# Side-chain replacements in a minibinder against a bacterial DUF5655 protein

The starting design was a 68-residue minibinder that laid two helices against the strands and loops of a bacterial DUF5655 domain-containing protein. Helix 1 made most of the contacts, while helix 2 covered one edge of the site. All structures and binding outcomes described here were computed, and none was measured in the laboratory.

Target sequence: MFTVDSLIAGKDPVVQRIYDRLIDVLAGLGPIGQDAKKTSIHLTAGEGGTAFAGVHPRRAGILLNVRTSAPIESPRVRKLEQVSRSRFHNEILLNAPEEVDAELAGWLGEAYGLSKPAD

Starting binder sequence: MEDLKEELNRLLSQLNEEQDEYFDEKYAWAWESLMEDYESAETEEEKEEVREFALKKFGEYWEEAKRR

This is the structural model for those sequences.
């Protein structure tokens, strides 16, 4: 069983700071599931369902992947992949907590809404 | 006749044989979106378009796996 703590352990302290800021910003959207895999944390809208974002800790940063219905058009997106006819994965590297800003929060809010389960 | 969902799941299994746990996380997440497209398809033409896209993605992932 993998945990968020085990994935961040041994990394530069900035990784924990980025992750904490990310979760703090996301808490306002609604329930957040944190599904720790072997190498990444998948963030879900509540429990179950498809993740709206993937967090891959690096030695001194976080590679964040945001699942959207259209490409995010920003130089912050280092890699864009169309993963299905209707969905895109947008890779954004975060090196400091300040990079979790209002712009990123907006993108994550859209991703959250897309993956939110139907009532 | 083979169901599209069974075909997609079989392709994912083949990729798993060639990859480590990173593949499981990355490709499985992407495959969930393909399954969503399949489940929401209303016509045989839409299902065929999903199938064509999935085969293209499998080819891309297969070539990526070989480079590792």
């Amino acid at each position: 069983m993998f945990t968020v703590d085990s994935l961040i352990a041994g990394k530069d302290p900035v990784v924990q700071r980025i992750y904490d800021r990310l979760i703090d910003v996301l808490a306002g959207l609604g329930p957040i599931g944190q599904d720790a895999k072997k190498t990444s944390i998948h963030l879900t809208a509540g429990e179950g369902g498809t993740a709206f974002a993937g967090v891959h800790p690096r030695r001194a940063g976080i590679l964040l992947n945001v699942r959207t219905s259209a490409p995010i058009e920003s130089p912050r997106v280092r890699k864009l992949e169309q993963v299905s006819r209707s969905r895109f994965h947008n890779e954004i590297l975060l090196n400091a907590p300040e990079e979790v800003d209002a712009e990123l929060a907006g993108w994550l809010g859209e991703a959250y809404g897309l993956s939110k389960p139907a009532d | 006749m083979e169901d599209l969902k069974e075909e997609l799941n079989r392709l994912l299994s083949q990729l798993n044989e060639e990859q480590d746990e990173y593949f499981d996380e990355k490709y499985a997440w992407a495959w969930e979106s393909l399954m969503e497209d399949y489940e929401s398809a209303e016509t045989e033409e839409e299902k065929e378009e999903v199938r064509e896209f999935a085969l293209k993605k499998f080819g891309e992932y297969w070539e990526e796996a070989k480079r590792r």

Each mutant was made from, and compared with, the parent sequence, meaning the best design up to that point.

1. Binder Trp29 and Leu34, in helix 1, both became Met. Trp29 had lain against target His42, Ala51, Ala53, Gly54, Asn65, Arg67 and His89, hydrogen-bonding to the Ala51 backbone; Leu34 had touched target Ser84. Predicted affinity fell sharply. Met29 reached only target Ala51, Ala53 and Arg67, and Met34 made little contact. Losing the broad indole ring was the likely cause, although the replacements were not separated.

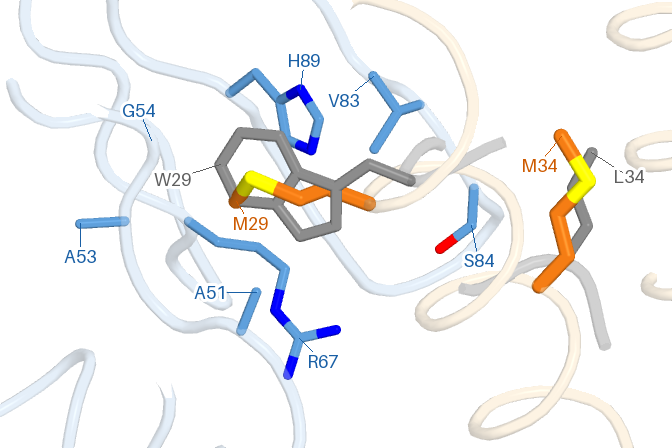
Trp29 to Met and Leu34 to Met near target Ala51, Arg67 and Ser84, with old side chains gray, new ones orange and target residues blue. These views use one predicted model apiece and draw its polar contacts as dashes; the text follows the consensus of the predictions, so the two can differ.

2. The binder replacements were Glu25 to Ser and Glu36 to Asp. Glu25 had hydrogen-bonded to the target's Lys38–Ser40 loop, and Glu36 had bonded to target Thr50, Arg67 and Arg87. By the model, this mutant was far less likely to bind. It could not be placed reliably, perhaps because both shorter side chains fell short of their partners.

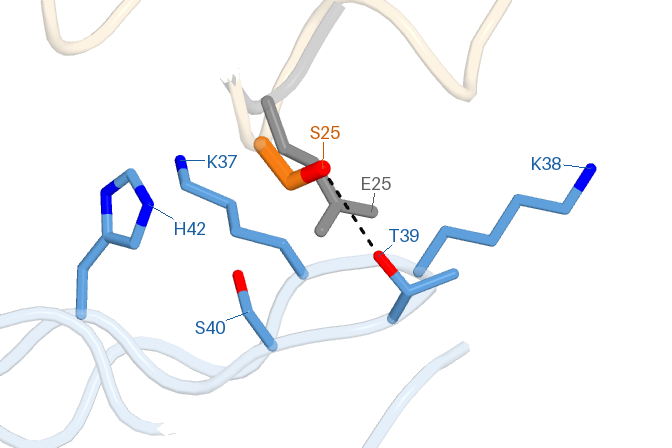
Glu25 to Ser beside target Lys38, Thr39 and Ser40.

3. In helix 2, Glu49 to Gln accompanied Val50 to Asp. Glu49 had formed a salt bridge with target Arg85, which Val50 only grazed. Predicted affinity was essentially unchanged, and the parent sequence stayed. Asp50 took over the salt bridge, so the replacements may have offset each other.

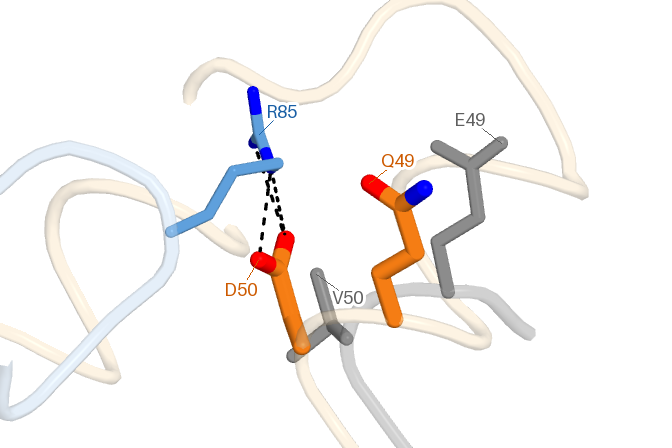
Glu49 to Gln and Val50 to Asp beside target Arg85.

4. Helix 1 received Glu32 to Arg, Glu36 to Asp and Asp37 to Asn. Between them, the original acids had bonded to target Thr50, Arg67 and the stretch from Ser84 to Arg87. A large predicted loss followed. No dependable binding arrangement emerged, plausibly because this arginine-rich surface suits a more negative partner.

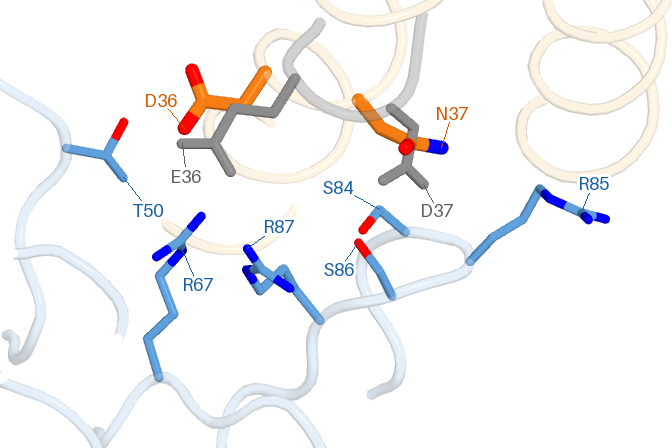
Asp37 to Asn and Glu36 to Asp, overlaid on the parent pose, near target Arg67, Ser84 and Arg87.

5. Binder Glu36 to Asp was made alone, shortening the acid that paired with target Arg67 and Arg87 and hydrogen-bonded to Thr50. Predicted affinity decreased. Asp36 scarcely reached target Arg67, suggesting that the charge needed glutamate's extra methylene group to be useful.

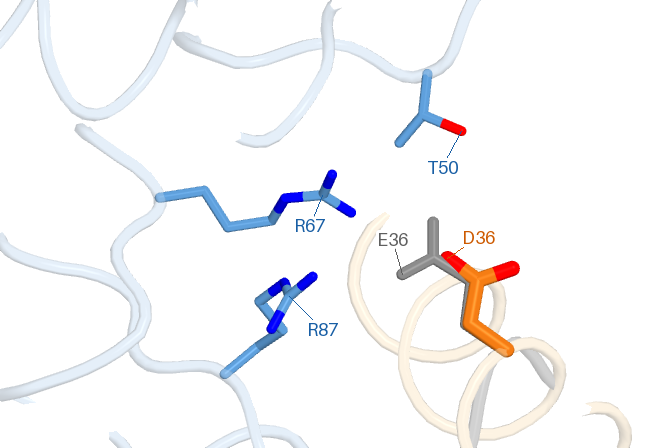
Glu36 to Asp near target Thr50, Arg67 and Arg87.

6. Binder Glu32 to Met replaced a hydrogen-bond partner of target Thr50. Predicted affinity was much lower. The model could not settle on a placement, so the contacts offered no clear explanation; the lost negative charge may have mattered.

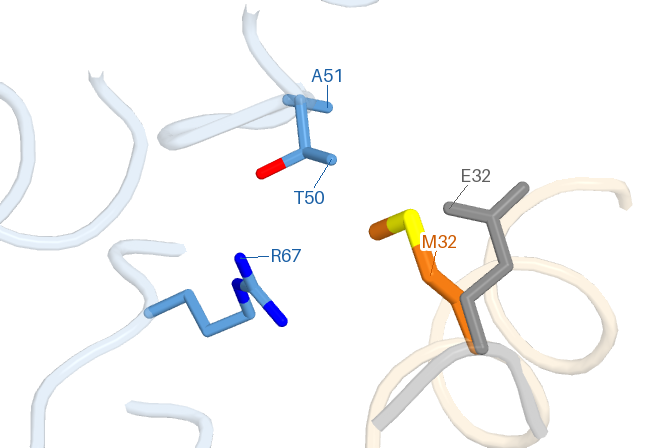
Glu32 to Met near target Thr50, Ala51 and Arg67.

7. Phe53 to Tyr added a hydroxyl to the helix 2 ring resting on target Gln82, Ser84 and Arg85. Predicted affinity held level, and the replacement was not kept. Tyr53 touched the same residues, its hydroxyl apparently adding nothing.

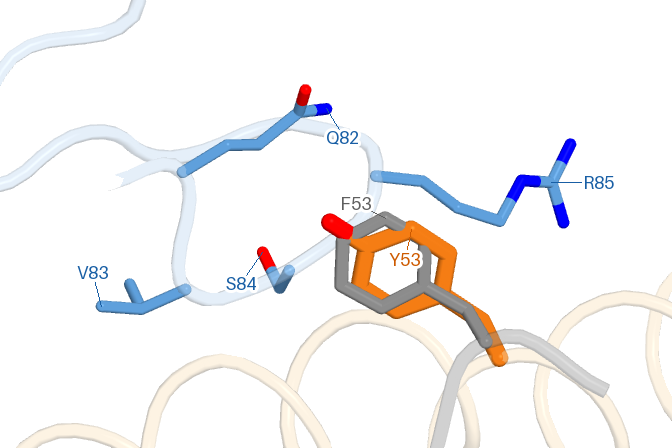
Phe53 to Tyr beside target Gln82, Ser84 and Arg85.

8. Binder Trp29 to Phe and Leu34 to Tyr altered the ring lying across the target's strands and a contact with target Ser84. The predicted loss was large. Phe29 kept the packing partners but could not hydrogen-bond to target Ala51, while Tyr34 bonded to the target's Val83 backbone. Either the missing indole bond or the bulk of Tyr34 could have been responsible.

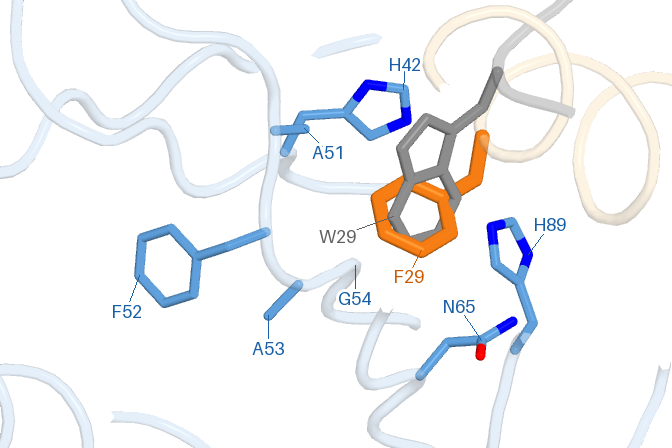
Trp29 to Phe among target His42, Ala51, Asn65 and His89.

9. Lys26 to Tyr replaced a helix 1 residue whose positive charge lay near target Lys79. Predicted affinity rose, and this mutant became the parent sequence. Tyr26 packed against target Glu81 and His89 and hydrogen-bonded to both, while binder Tyr22 met target His56. The new contacts and relief of repulsion probably outweighed a lost salt bridge between binder Glu36 and target Arg87.

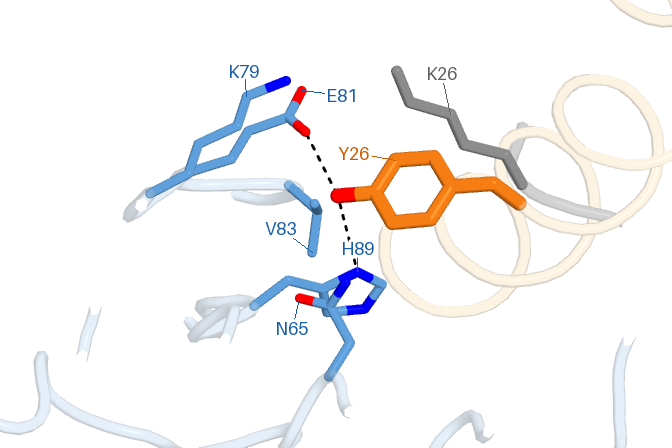
Lys26 to Tyr near target Lys79, Glu81 and His89.

10. Binder Ala30 to Val was paired with Glu49 to Ala. Ala30 had touched target Val83, and Glu49 had formed a salt bridge with target Arg85. The result was a predicted gain, and both were carried forward. Each new residue touched the same partner, though the salt bridge was gone. Valine may have filled the nonpolar contact better, but its contribution was not isolated.

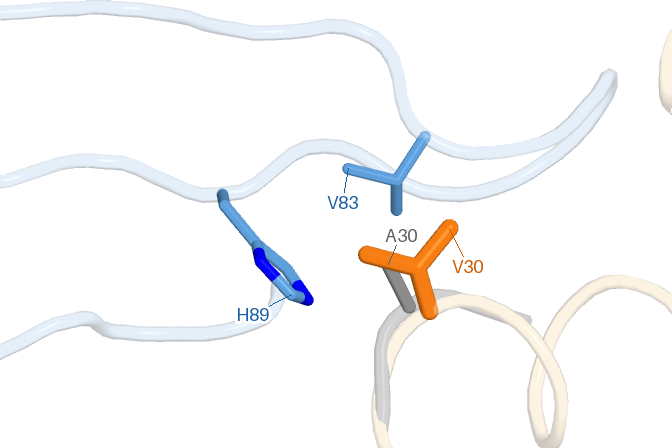
Ala30 to Val near target Val83 and His89.

11. Binder Trp29, spread over the target's strands, became Asn, and Glu32, now resting against target Thr50, became Leu. Predicted affinity dropped steeply. No reliable complex was obtained. Asparagine probably could not cover the surface beneath the indole, and removing the acid may have compounded the loss.

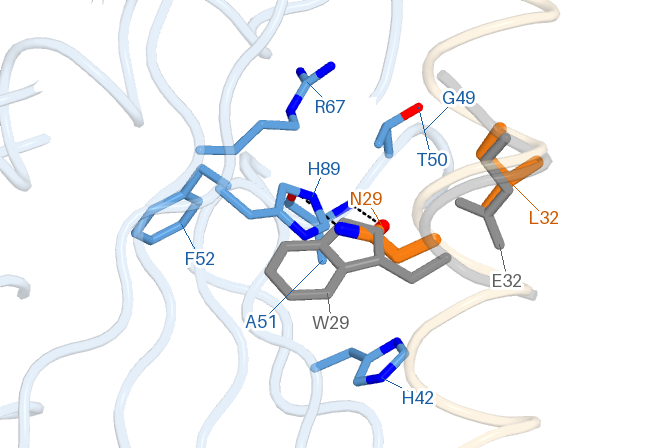
Trp29 to Asn and Glu32 to Leu near target His42, Thr50 and Arg67.

12. Helix 1 received Glu21 to Gln and Asp37 to Thr. Glu21 had paired with target Lys38, and Asp37 had hydrogen-bonded to target Ser84, Ser86 and the Arg85 backbone. The model judged binding far less likely. Gln21 stayed in contact without the salt bridge, and Thr37 merely brushed target Ser84. Both ends of the helix's contact strip had presumably loosened.

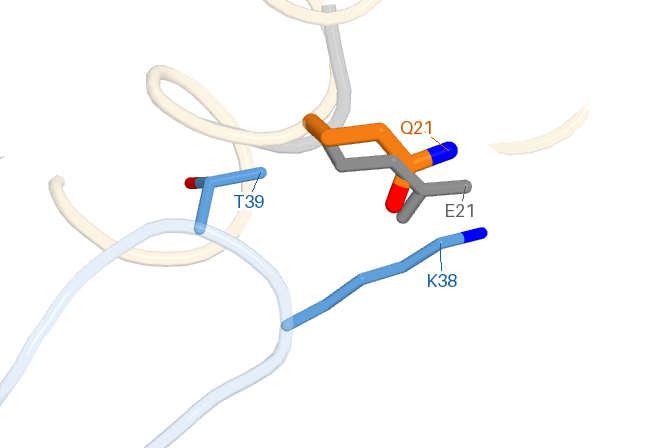
Glu21 to Gln beside target Lys38 and Thr39.

13. This mutant combined binder Ser13 to Ala, Ser33 to Thr and Leu34 to Asn. Ser13 had no lasting target contact, Ser33 had met target Arg67 and Arg87, and Leu34 had touched target Ser84. Predicted affinity increased, and all three entered the parent sequence. Thr33 kept a hydrogen bond to target Arg67 and added packing against it, while Asn34 bonded to the target's Val83 backbone. These two seemed the likelier contributors, since Ala13 remained off the interface.

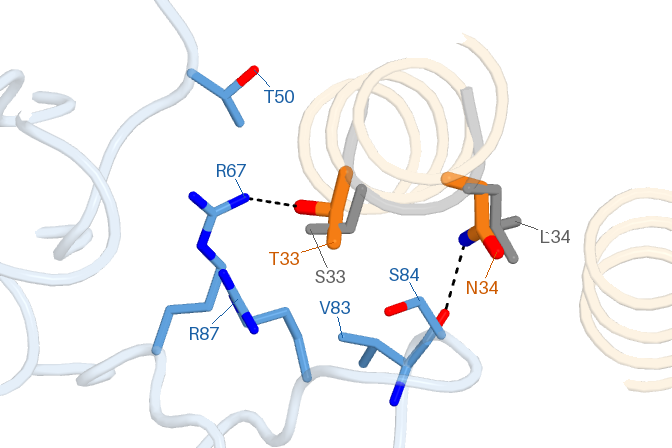
Ser33 to Thr and Leu34 to Asn near target Arg67, Val83 and Ser84.

14. Binder Glu21 to Ala, Asp24 to Ser and Thr33 to Ser came together. Glu21 had paired with target Lys38, Asp24 had no regular partner, and Thr33 had leaned on target Arg67 and Arg87. Predicted affinity was lower. Ala21 lacked the salt bridge, and Ser33 kept only its hydrogen bond; either change could account for the result.

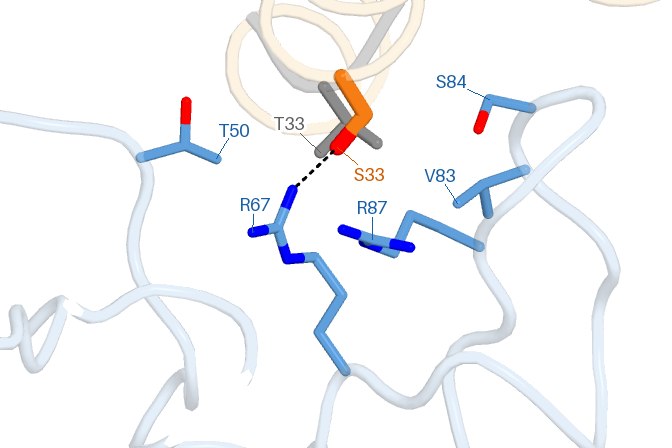
Thr33 to Ser near target Thr50, Arg67 and Arg87.

15. Binder Gln19 to Ile, away from the interface, accompanied Thr33 to Ser, at the contact with target Arg67 and Arg87. Predicted affinity fell. Ile19 found no partner, Ser33 lost the packing against target Arg67, and binder Tyr61 parted from target Glu81. Together with the previous mutant, this suggested a role for threonine's methyl group without proving it.

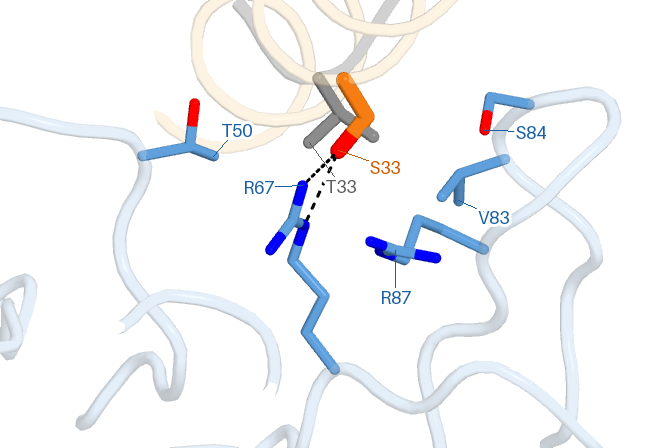
Thr33 to Ser beside target Arg67, Ser84 and Arg87.

16. Tyr22 to Phe removed the hydroxyl from a helix 1 ring touching target His56. There was a large predicted loss. The binder shifted, Phe22 had no stable contact, and binder Tyr26 lost its hydrogen bond to target Glu81. The contacts did not explain why the hydroxyl should matter so much.

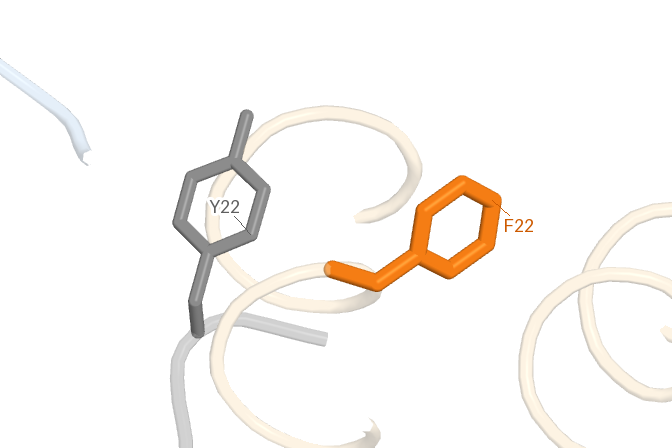
Tyr22 to Phe, with the parent binder overlaid on the new pose and no target residue near enough to draw.

17. The binder replacements were Tyr22 to Phe, Asn34 to Met and Asp37 to Glu. Tyr22 had touched target His56, while Asn34 and Asp37 had hydrogen-bonded along the target's Val83–Ser86 stretch. By the model, the mutant was less likely to bind. Phe22 kept its contact here and Glu37 added backbone bonds, but Met34 lost the bond to target Val83. That loss, or the missing hydroxyl, may have outweighed the additions.

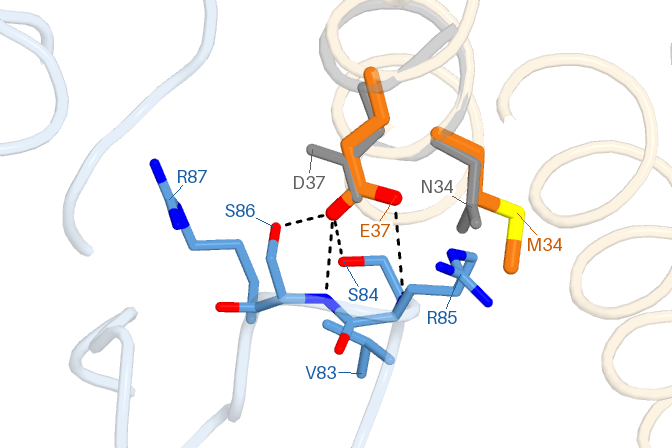
Asp37 to Glu and Asn34 to Met near target Val83, Ser84 and Ser86.

18. Binder Trp29 to Phe and Phe53 to Arg changed the ring on the target's strands and the ring against target Gln82, Ser84 and Arg85. Predicted affinity decreased greatly. The binder's position was too uncertain to interpret, but losing the indole and placing a positive charge near target Arg85 were both plausible causes.

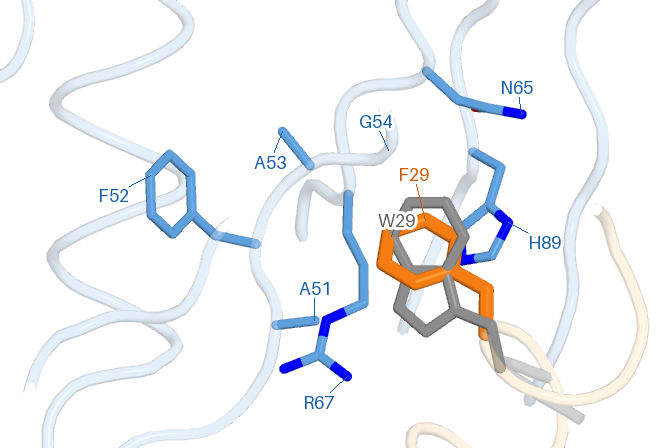
Trp29 to Phe near target Ala51, Asn65, Arg67 and His89.

Mutant 13 was the best design overall, with far higher predicted affinity than the start. It carried Ser13 to Ala, Lys26 to Tyr, Ala30 to Val, Ser33 to Thr, Leu34 to Asn and Glu49 to Ala.

Final binder sequence: MEDLKEELNRLLAQLNEEQDEYFDEYYAWVWETNMEDYESAETEEEKEAVREFALKKFGEYWEEAKRR

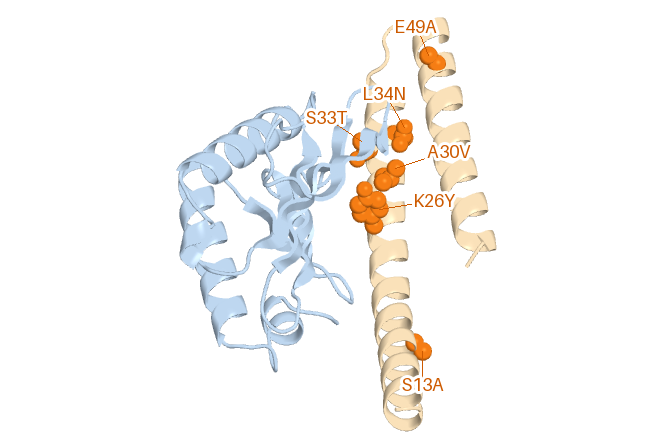
The final complex, with the target pale blue, the binder pale orange and side chains that differ from the start as orange spheres.

The predictions favored a binder centered on Trp29, whose indole covered the target's strands and bonded to the backbone of target Ala51. Around it they favored Tyr26 against target Glu81 and His89, and Tyr22 against target His56. Binder Val30, Thr33 and Asn34 offered compact packing and hydrogen bonds near target Val83 and Arg67, though each arrived with other replacements. Acids suited the flanks: binder Glu21 and Glu25 at the target's Lys38 loop, Glu32 and Glu36 near target Thr50 and Arg67, and Asp37 at target Ser84 and Ser86. In helix 2, position 53 accepted Phe or Tyr, and the acid at 49 appeared dispensable.

The predictions argued against smaller side chains at binder position 29, lysine at 26, phenylalanine at 22, and shortening or neutralizing the interface acids of helix 1. Even conservative replacements could lower predicted affinity when they removed only a hydroxyl or a methylene group.